# Mutations in a minibinder against a Roadblock/LAMTOR2 domain-containing protein

The target was a Roadblock/LAMTOR2 domain-containing protein.

Target sequence: MAQIDELIKEFSEQVEQILVTSIINLEDGTPMAGFTSDEDLDINIPVAYFSEVARRTLSALEASEMGEFQDMVMSTDQYYVLMRVIPGGSYVHFLAITTKGNWGIAKILMKKYAEKFAEALP

Starting binder: MTDAELLERARAVYDLLRPLLPLPENAEREIYVRRGTRDGEPDERIIFPIRRDDGSLFVEISYKPREAQ

This is the structural model for those sequences.
């Protein structure tokens, strides 16, 4: 098991109400690692969608000359979705939790693991 | 940058993202920008409150603002 796979599994065990998480390569939208609590969920489906959201956010901030994308939180009727750009800027950490979860705590955990993920990525 | 220019740019970001967001067509177009810090560096947030009859949702985007040149 690669170091990144061990880290994402370790992270997932800390997150209450987790549905899916992945480390996504921003350059091409492919998952470097992932975990889901739902055995019927194809991780590639949310990864494809949220990689496009992240890349669009990055390019929109650049085109509008606002700055460098750092993180995002989105609430929906069924999920909280969080994204955090990994130090170095080439990858984004994606996480979805149910609305019974605490997205503030989830955000702190994503920050806690950010440097560890950066060290494990190319 | 003035507050008015900052909000205009934040709206441009919203307009570019809106087609990908699961927002109702008649959602409020209110946009807020807040200034803050992240690890001792400037950090700004664009907040899109999404008001609906059956409850409110939100999107929050944090970014490191561009340095003046």
């Amino acid at each position: 098991m690669a170091q990144i796979d061990e880290l994402i599994k370790e992270f997932s065990e800390q997150v209450e109400q987790i549905l899916v998480t992945s480390i996504i390569n921003l350059e091409d939208g492919t998952p470097m690692a992932g975990f889901t609590s739902d055995e019927d969920l194809d991780i590639n489906i949310p990864v494809a969608y949220f990689s496009e959201v992240a890349r669009r956010t990055l390019s929109a901030l650049e085109a509008s000359e606002m700055g460098e994308f750092q993180d995002m939180v989105m609430s929906t009727d069924q999920y909280y979705v969080l994204m955090r750009v990994i130090p170095g800027g080439s990858y984004v950490h994606f996480l979805a939790i149910t609305t019974k979860g605490n997205w503030g705590i989830a955000k702190i955990l994503m920050k806690k693991y950010a440097e560890k993920f950066a060290e494990a990525l190319p | 940058m003035t507050d008015a220019e900052l909000l205009e740019r934040a709206r441009a970001v919203y307009d570019l993202l809106r087609p990908l967001l699961p927002l109702p067509e008649n959602a409020e177009r209110e946009i807020y920008v807040r200034r803050g810090t992240r690890d001792g560096e400037p950090d700004e947030r664009i907040i899109f409150p999404i008001r609906r009859d059956d409850g409110s949702l939100f999107v929050e985007i944090s970014y490191k603002p561009r340095e003046a040149q």

Nothing was measured in a laboratory: every structure and every outcome was a computed prediction.

## Glutamine at 6, proline at 59

The first mutant carried glutamine in place of Leu6, which grazed target Met66 from the binder's helix, and proline in place of Val59, which lay against target Met72 and Met74 from its third strand. It was predicted to perform worse than the starting design, which remained the baseline. Pro59 reached only Met74, and binder Phe58 lost a hydrogen bond to target Ser75. Proline may have distorted the strand, although neither mutation was tested alone.

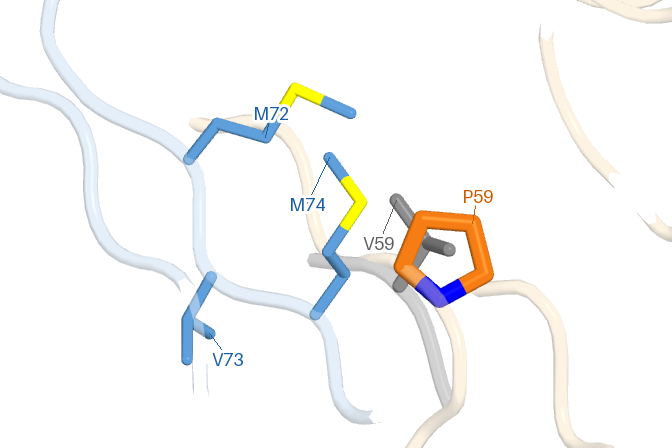
Proline (orange) in place of Val59 (gray), with target Met72, Val73 and Met74 (blue). Throughout, dashed lines are the polar contacts of just the one model drawn; the text goes by what most predictions agree on, which may be fewer bonds.

## Phenylalanine at 21, aspartate at 60

Phenylalanine went in place of Leu21, a loop residue brushing target Tyr49 and Met74, and aspartate in place of Glu60, whose third-strand backbone paired with target Val73. The modelled hold was neither firmer nor looser than the baseline's, and neither mutation was kept. Phe21 met target Met72 and Met74 without evident gain, while Asp60 preserved the pairing, which needs no particular side chain.

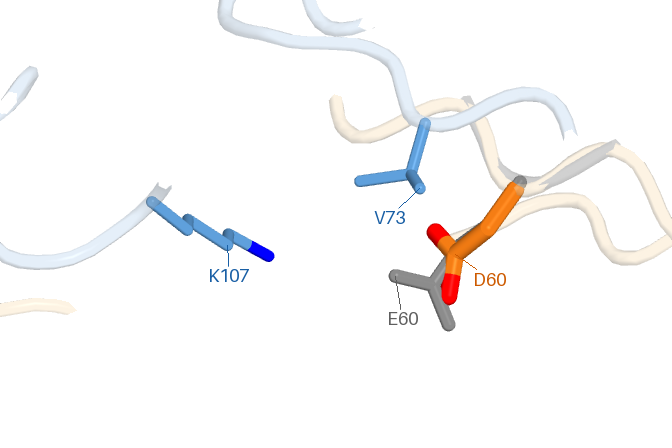
Aspartate in place of Glu60, with target Val73 and Lys107.

## Serine at 43, arginine at 58

This mutant had serine in place of Asp43, which skimmed target Gln70 from the second strand, and arginine in place of Phe58, which rested on target Val73, Ser75 and Trp103 from the third. In the computed complex it bound more favorably than the baseline, and both mutations were carried forward. Ser43 hydrogen-bonded to Gln70, while Arg58 kept only the backbone pairing with Ser75. The new bond may have outweighed the lost aromatic packing, but the two contributions could not be separated.

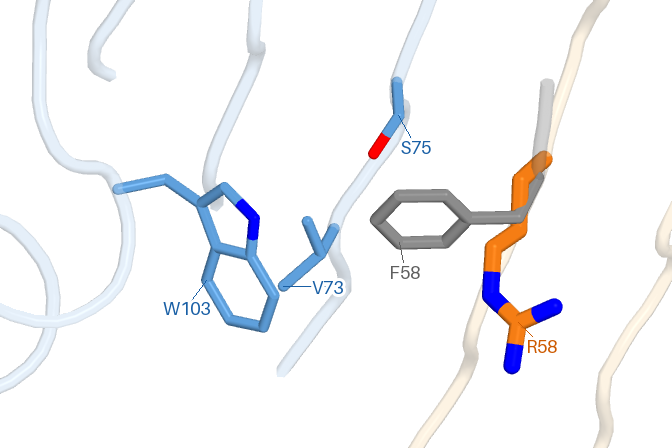
Arginine in place of Phe58, with target Val73, Ser75 and Trp103.

## Glutamate at 38, lysine at 55

Next came glutamate in place of Arg38 and lysine in place of Gly55. From the first strand, Arg38 had touched target Gln70 and formed a salt bridge with Asp71, close to the target's like-charged Arg84; Gly55 had grazed target Asp77. The pair was neutral for predicted binding and was set aside. Glu38 bridged to target Lys111 instead, perhaps an even trade, and Lys55 scarcely reached Asp77.

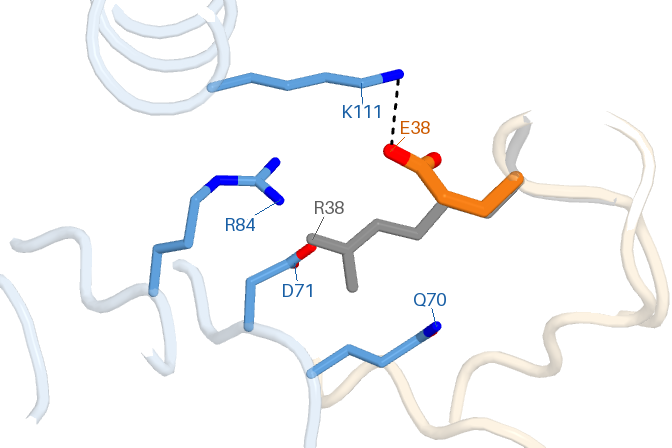
Glutamate in place of Arg38, with target Gln70, Asp71, Arg84 and Lys111.

## Histidine at 9, tyrosine at 38

Histidine in place of Arg9 accompanied tyrosine in place of Arg38, the partner of target Asp71. From the helix, Arg9 had lain along target Ser64 and Met66 and formed a salt bridge with Glu65. This form performed worse than the baseline in the prediction. Tyr38 hydrogen-bonded to target Arg84, while His9 kept the packing but lost the bridge to Glu65, a plausible source of the decline.

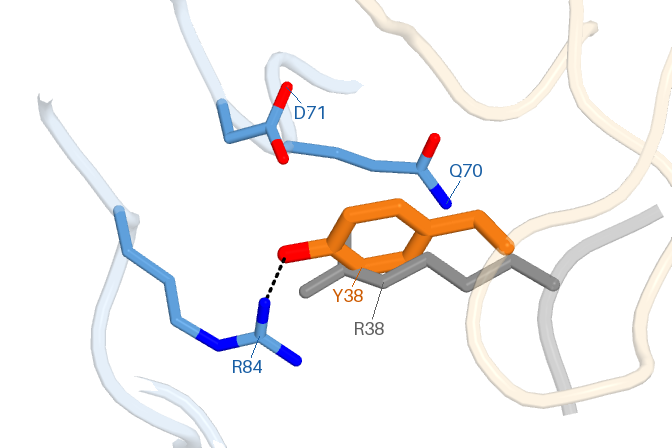
Tyrosine in place of Arg38, with target Gln70, Asp71 and Arg84.

## Asparagine at 61, serine at 63

The third strand received asparagine in place of Ile61, which contacted target Thr57, Phe69 and Met72, and serine in place of Tyr63, which covered target Leu61, Met66 and Gly67. The mutant was predicted to perform far worse than the baseline. It could not be placed reliably on the target, so its contacts were unknown. Smaller polar side chains probably failed to cover this largely hydrophobic surface.

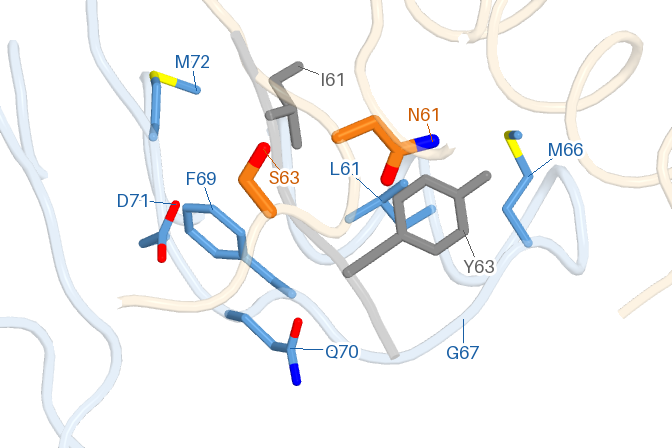
Asparagine in place of Ile61 and serine in place of Tyr63, overlaid on the baseline's pose, with target Leu61, Met66, Gly67, Phe69 and Met72.

## Alanine at 56, lysine at 59

In the same strand, alanine went in place of Ser56, which hydrogen-bonded to target Asp77, and lysine in place of Val59, the neighbor of target Met72 and Met74. The modelled hold was far looser than the baseline's. Ala56 lost the hydrogen bond, and Lys59 touched only Met74. A charge among methionines was probably costly, though the missing bond may also have mattered.

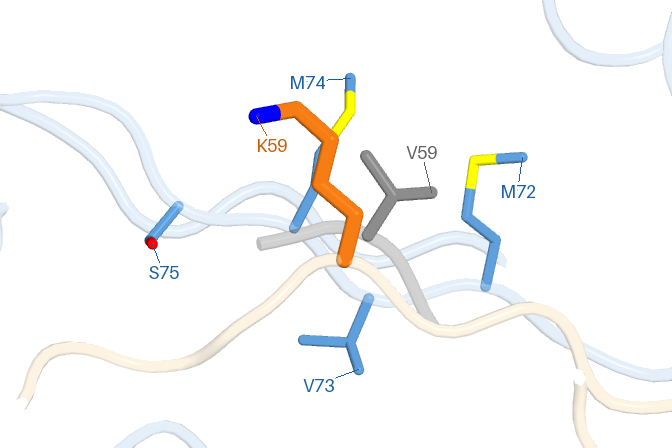
Lysine in place of Val59, with target Met72, Val73, Met74 and Ser75.

## Phenylalanine at 17, serine at 60

Phenylalanine in place of Leu17, a helix residue leaning on target Arg56, came with serine in place of Glu60, the backbone partner of target Val73. In the computed complex the mutant bound less favorably than the baseline. Ser60 kept the pairing, while Phe17 shifted onto target Val53 and Met72. The rigid ring may have fitted poorly despite those new contacts.

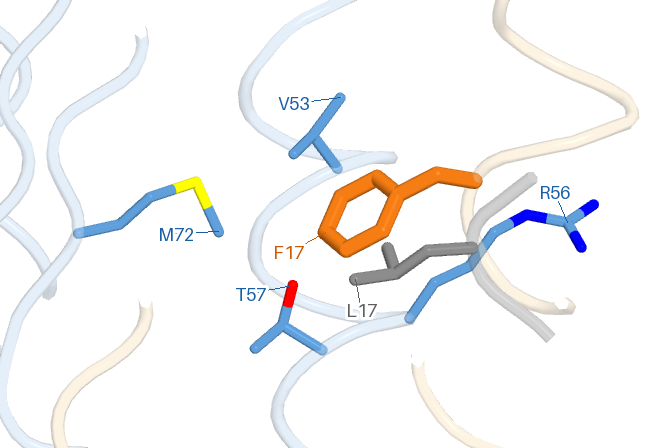
Phenylalanine in place of Leu17, with target Val53, Arg56, Thr57 and Met72.

## Isoleucine at 60, glycine at 62

This mutant had isoleucine in place of Glu60 and glycine in place of Ser62. The old backbones had paired with target Val73, Gln70 and Asp71, and the serine hydroxyl had bonded to Asp71. The change counted as neutral for predicted binding and was not kept. The hydroxyl bond vanished, as did binder Val59's contact with target Met72, but the backbone pairing survived and apparently sufficed.

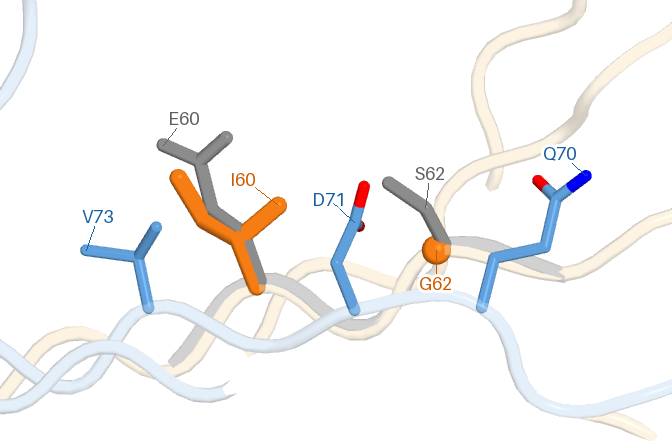
Isoleucine in place of Glu60 and glycine in place of Ser62, with target Gln70, Asp71 and Val73.

## Methionine at 17, histidine at 64

Methionine went in place of Leu17, beside target Arg56, and histidine in place of Lys64, a third-strand residue that touched target Gln70 and paired with the backbone of Glu68. This form was computed to perform on a par with the baseline, which stayed unchanged. His64 reproduced both contacts, and Met17 settled on target Thr57, perhaps accommodated through its flexibility.

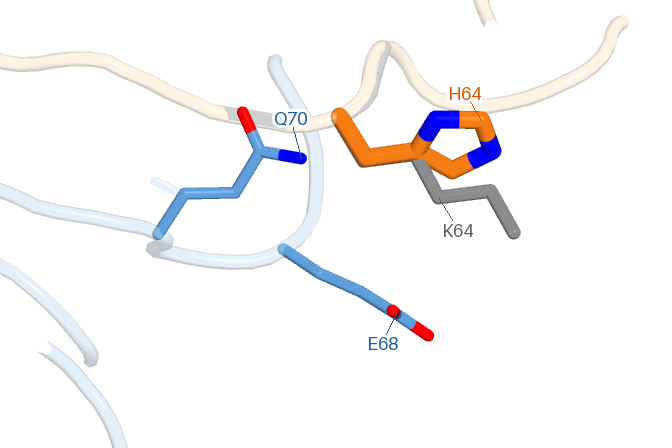
Histidine in place of Lys64, with target Glu68 and Gln70.

## Phenylalanine at 38 and 57

Phenylalanine stood in place of both Arg38, which bridged to target Asp71, and Leu57, which skirted target Met74, Ser75 and Thr76 from the third strand. Predicted performance matched the baseline's, and neither mutation was retained. Phe38 lay across target Gln70, Asp71 and Arg84, and Phe57 against Met74 and Thr76. This packing, with a new salt bridge from binder Asp39 to Arg84, may have offset the lost one.

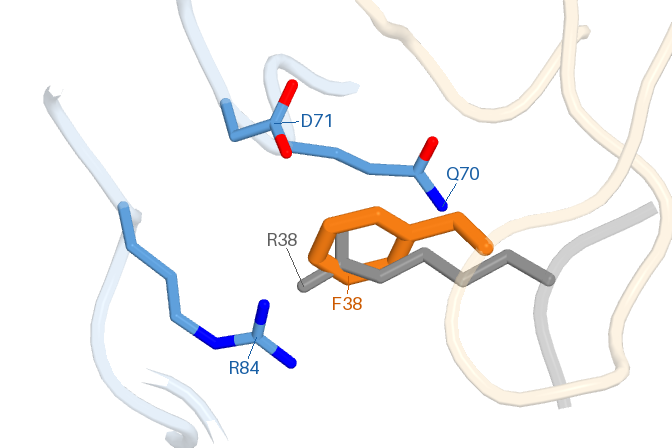
Phenylalanine in place of Arg38, with target Gln70, Asp71 and Arg84.

## Lysine at 21, proline at 39

Two loops changed, with lysine in place of Leu21, which brushed target Tyr49 and Met74, and proline in place of Asp39, which formed a salt bridge with target Lys111. The predicted hold was far looser than the baseline's. Lys21 rested on Tyr49, but Pro39 made no lasting contact and binder Arg38 also disengaged. Proline may have reshaped its loop, though the lysine could have shared the blame.

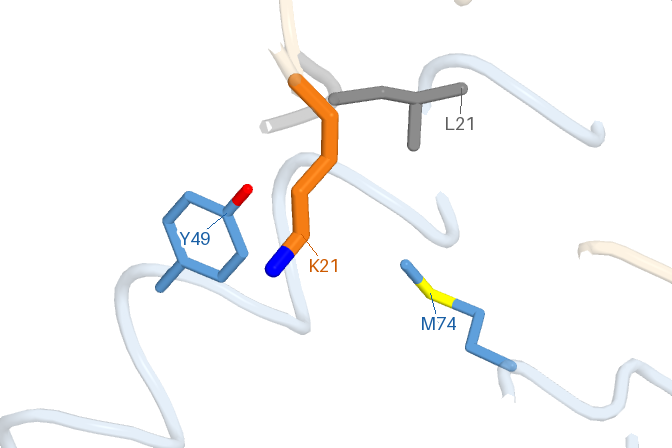
Lysine in place of Leu21, with target Tyr49 and Met74.

## Leucine at 9, phenylalanine at 21

Leucine in place of Arg9, the partner of target Glu65, joined phenylalanine in place of Leu21, at the edge of target Met74. In the modelled complex the mutant bound less favorably than the baseline. Phe21 pressed on Met74, while Leu9 lost the salt bridge and a hydrogen bond to the backbone of target Ser64. Since Phe21 had been tolerated earlier, losing arginine was the likelier cause.

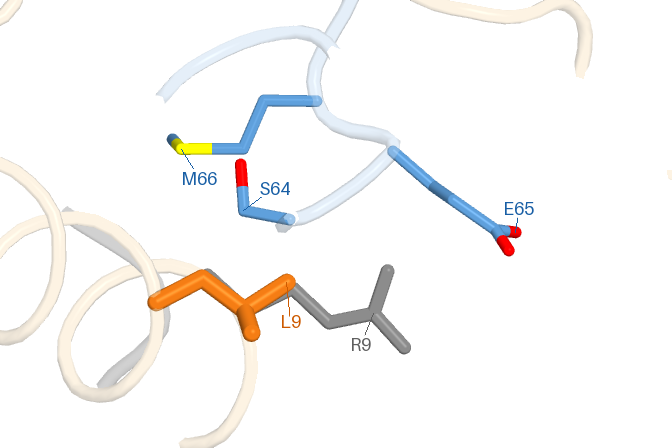
Leucine in place of Arg9, with target Ser64, Glu65 and Met66.

## Phenylalanine at 52, isoleucine at 60

Phenylalanine went in place of Arg52, a second-strand residue by then without a stable target contact, and isoleucine in place of Glu60, opposite target Val73. The pair was an upgrade to predicted binding and entered the baseline. Neither residue added a contact, but binder Leu57 now engaged target Met74, and binder Ile61 reached target Leu61. Strand-favoring residues may have steadied the sheet, although Ile60 had brought no gain alongside Gly62.

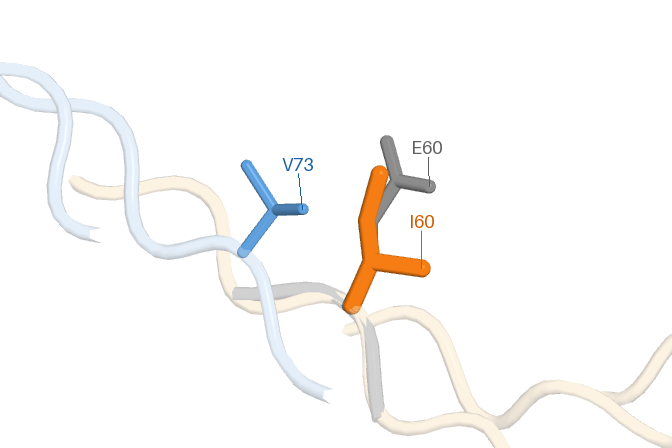
Isoleucine in place of Glu60, with target Val73.

## Leucine at 10, tryptophan at 20

The helix received leucine in place of Ala10, which grazed target Met66, and tryptophan in place of Leu20, which nestled among target Glu52, Val53 and Arg56. This form was predicted to perform far worse than the new baseline. Leu10 gained nothing, and Trp20 exchanged Val53 for packing against target Tyr49. Binder Val13 lost target Leu61, and binder Leu16 its hydrogen bond to Arg56, suggesting that the added bulk displaced the helix.

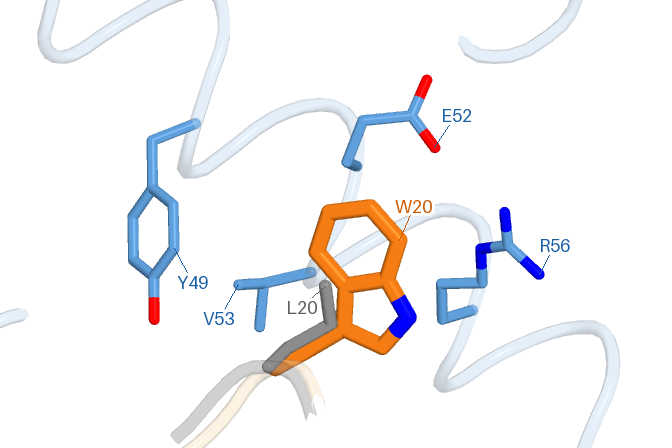
Tryptophan in place of Leu20, with target Tyr49, Glu52, Val53 and Arg56.

## Methionine at 10, phenylalanine at 17

Methionine in place of Ala10, near target Met66, was combined with phenylalanine in place of Leu17, which leaned on target Arg56. Computed performance fell far below the baseline's. Both new side chains made only glancing contact, and target Leu61 parted from binder Val13 and Ile61. Crowding along the helix was again a likely reason.

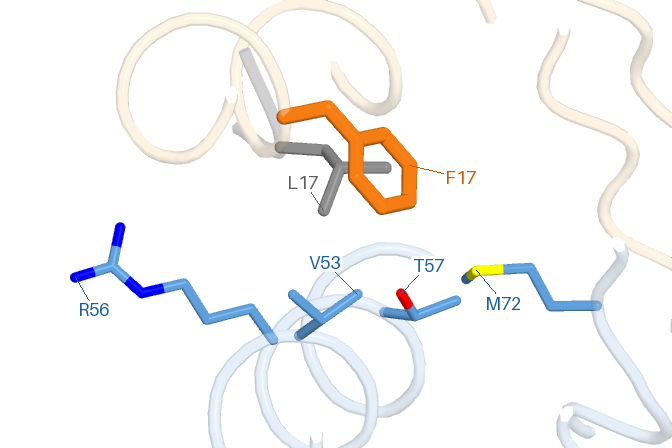
Phenylalanine in place of Leu17, with target Val53, Arg56, Thr57 and Met72.

## Valine at 17, leucine at 66

Valine went in place of Leu17, beside target Arg56, and leucine in place of Arg66, a loop residue salt-bridged to target Glu65. The modelled hold was looser than the baseline's. Val17 touched target Arg56 and Thr57, while Leu66 lay against target Glu65 and Gly67 and stayed paired with the backbone of Met66. The lost salt bridge may have outweighed the added packing.

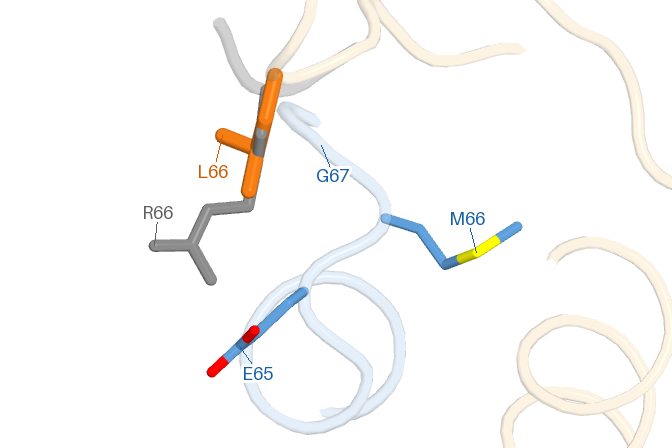
Leucine in place of Arg66, with target Glu65, Met66 and Gly67.

## The resulting design and what the target wanted

The best design carried Ser43, Phe52, Arg58 and Ile60. It was predicted to bind far better than the start, with a confidently modelled interface.

Final binder: MTDAELLERARAVYDLLRPLLPLPENAEREIYVRRGTRDGEPSERIIFPIRFDDGSLRVIISYKPREAQ

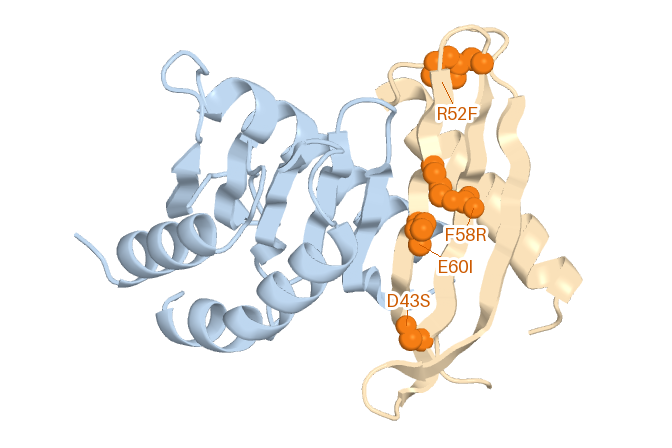
The final complex, with the target pale blue, the binder pale orange and side chains that differ from the start as orange spheres.

The predictions favored a binder strand, residues 58 to 64, paired backbone to backbone with the target strand from Glu68 to Ser75. Its Val59, Ile61 and Tyr63 supplied hydrophobic cover for a methionine-rich surface. Alongside, the binder's helix did best with a small Ala10 and medium aliphatic side chains at 13, 17 and 20.

At the rim, the favored binder set Arg9 and Arg66 against target Glu65, Asp39 against target Lys111, and serines at 43 and 56 against target Gln70 and Asp77. Binder positions 38, 60 and 64 accepted varied side chains.

Because mutations came in pairs, each preference remained an inference. Taken together, the predictions argued against proline at 39 or 59, polar or charged residues at 59, 61 and 63, extra bulk on the helix face, and loss of the positive charges beside target Glu65.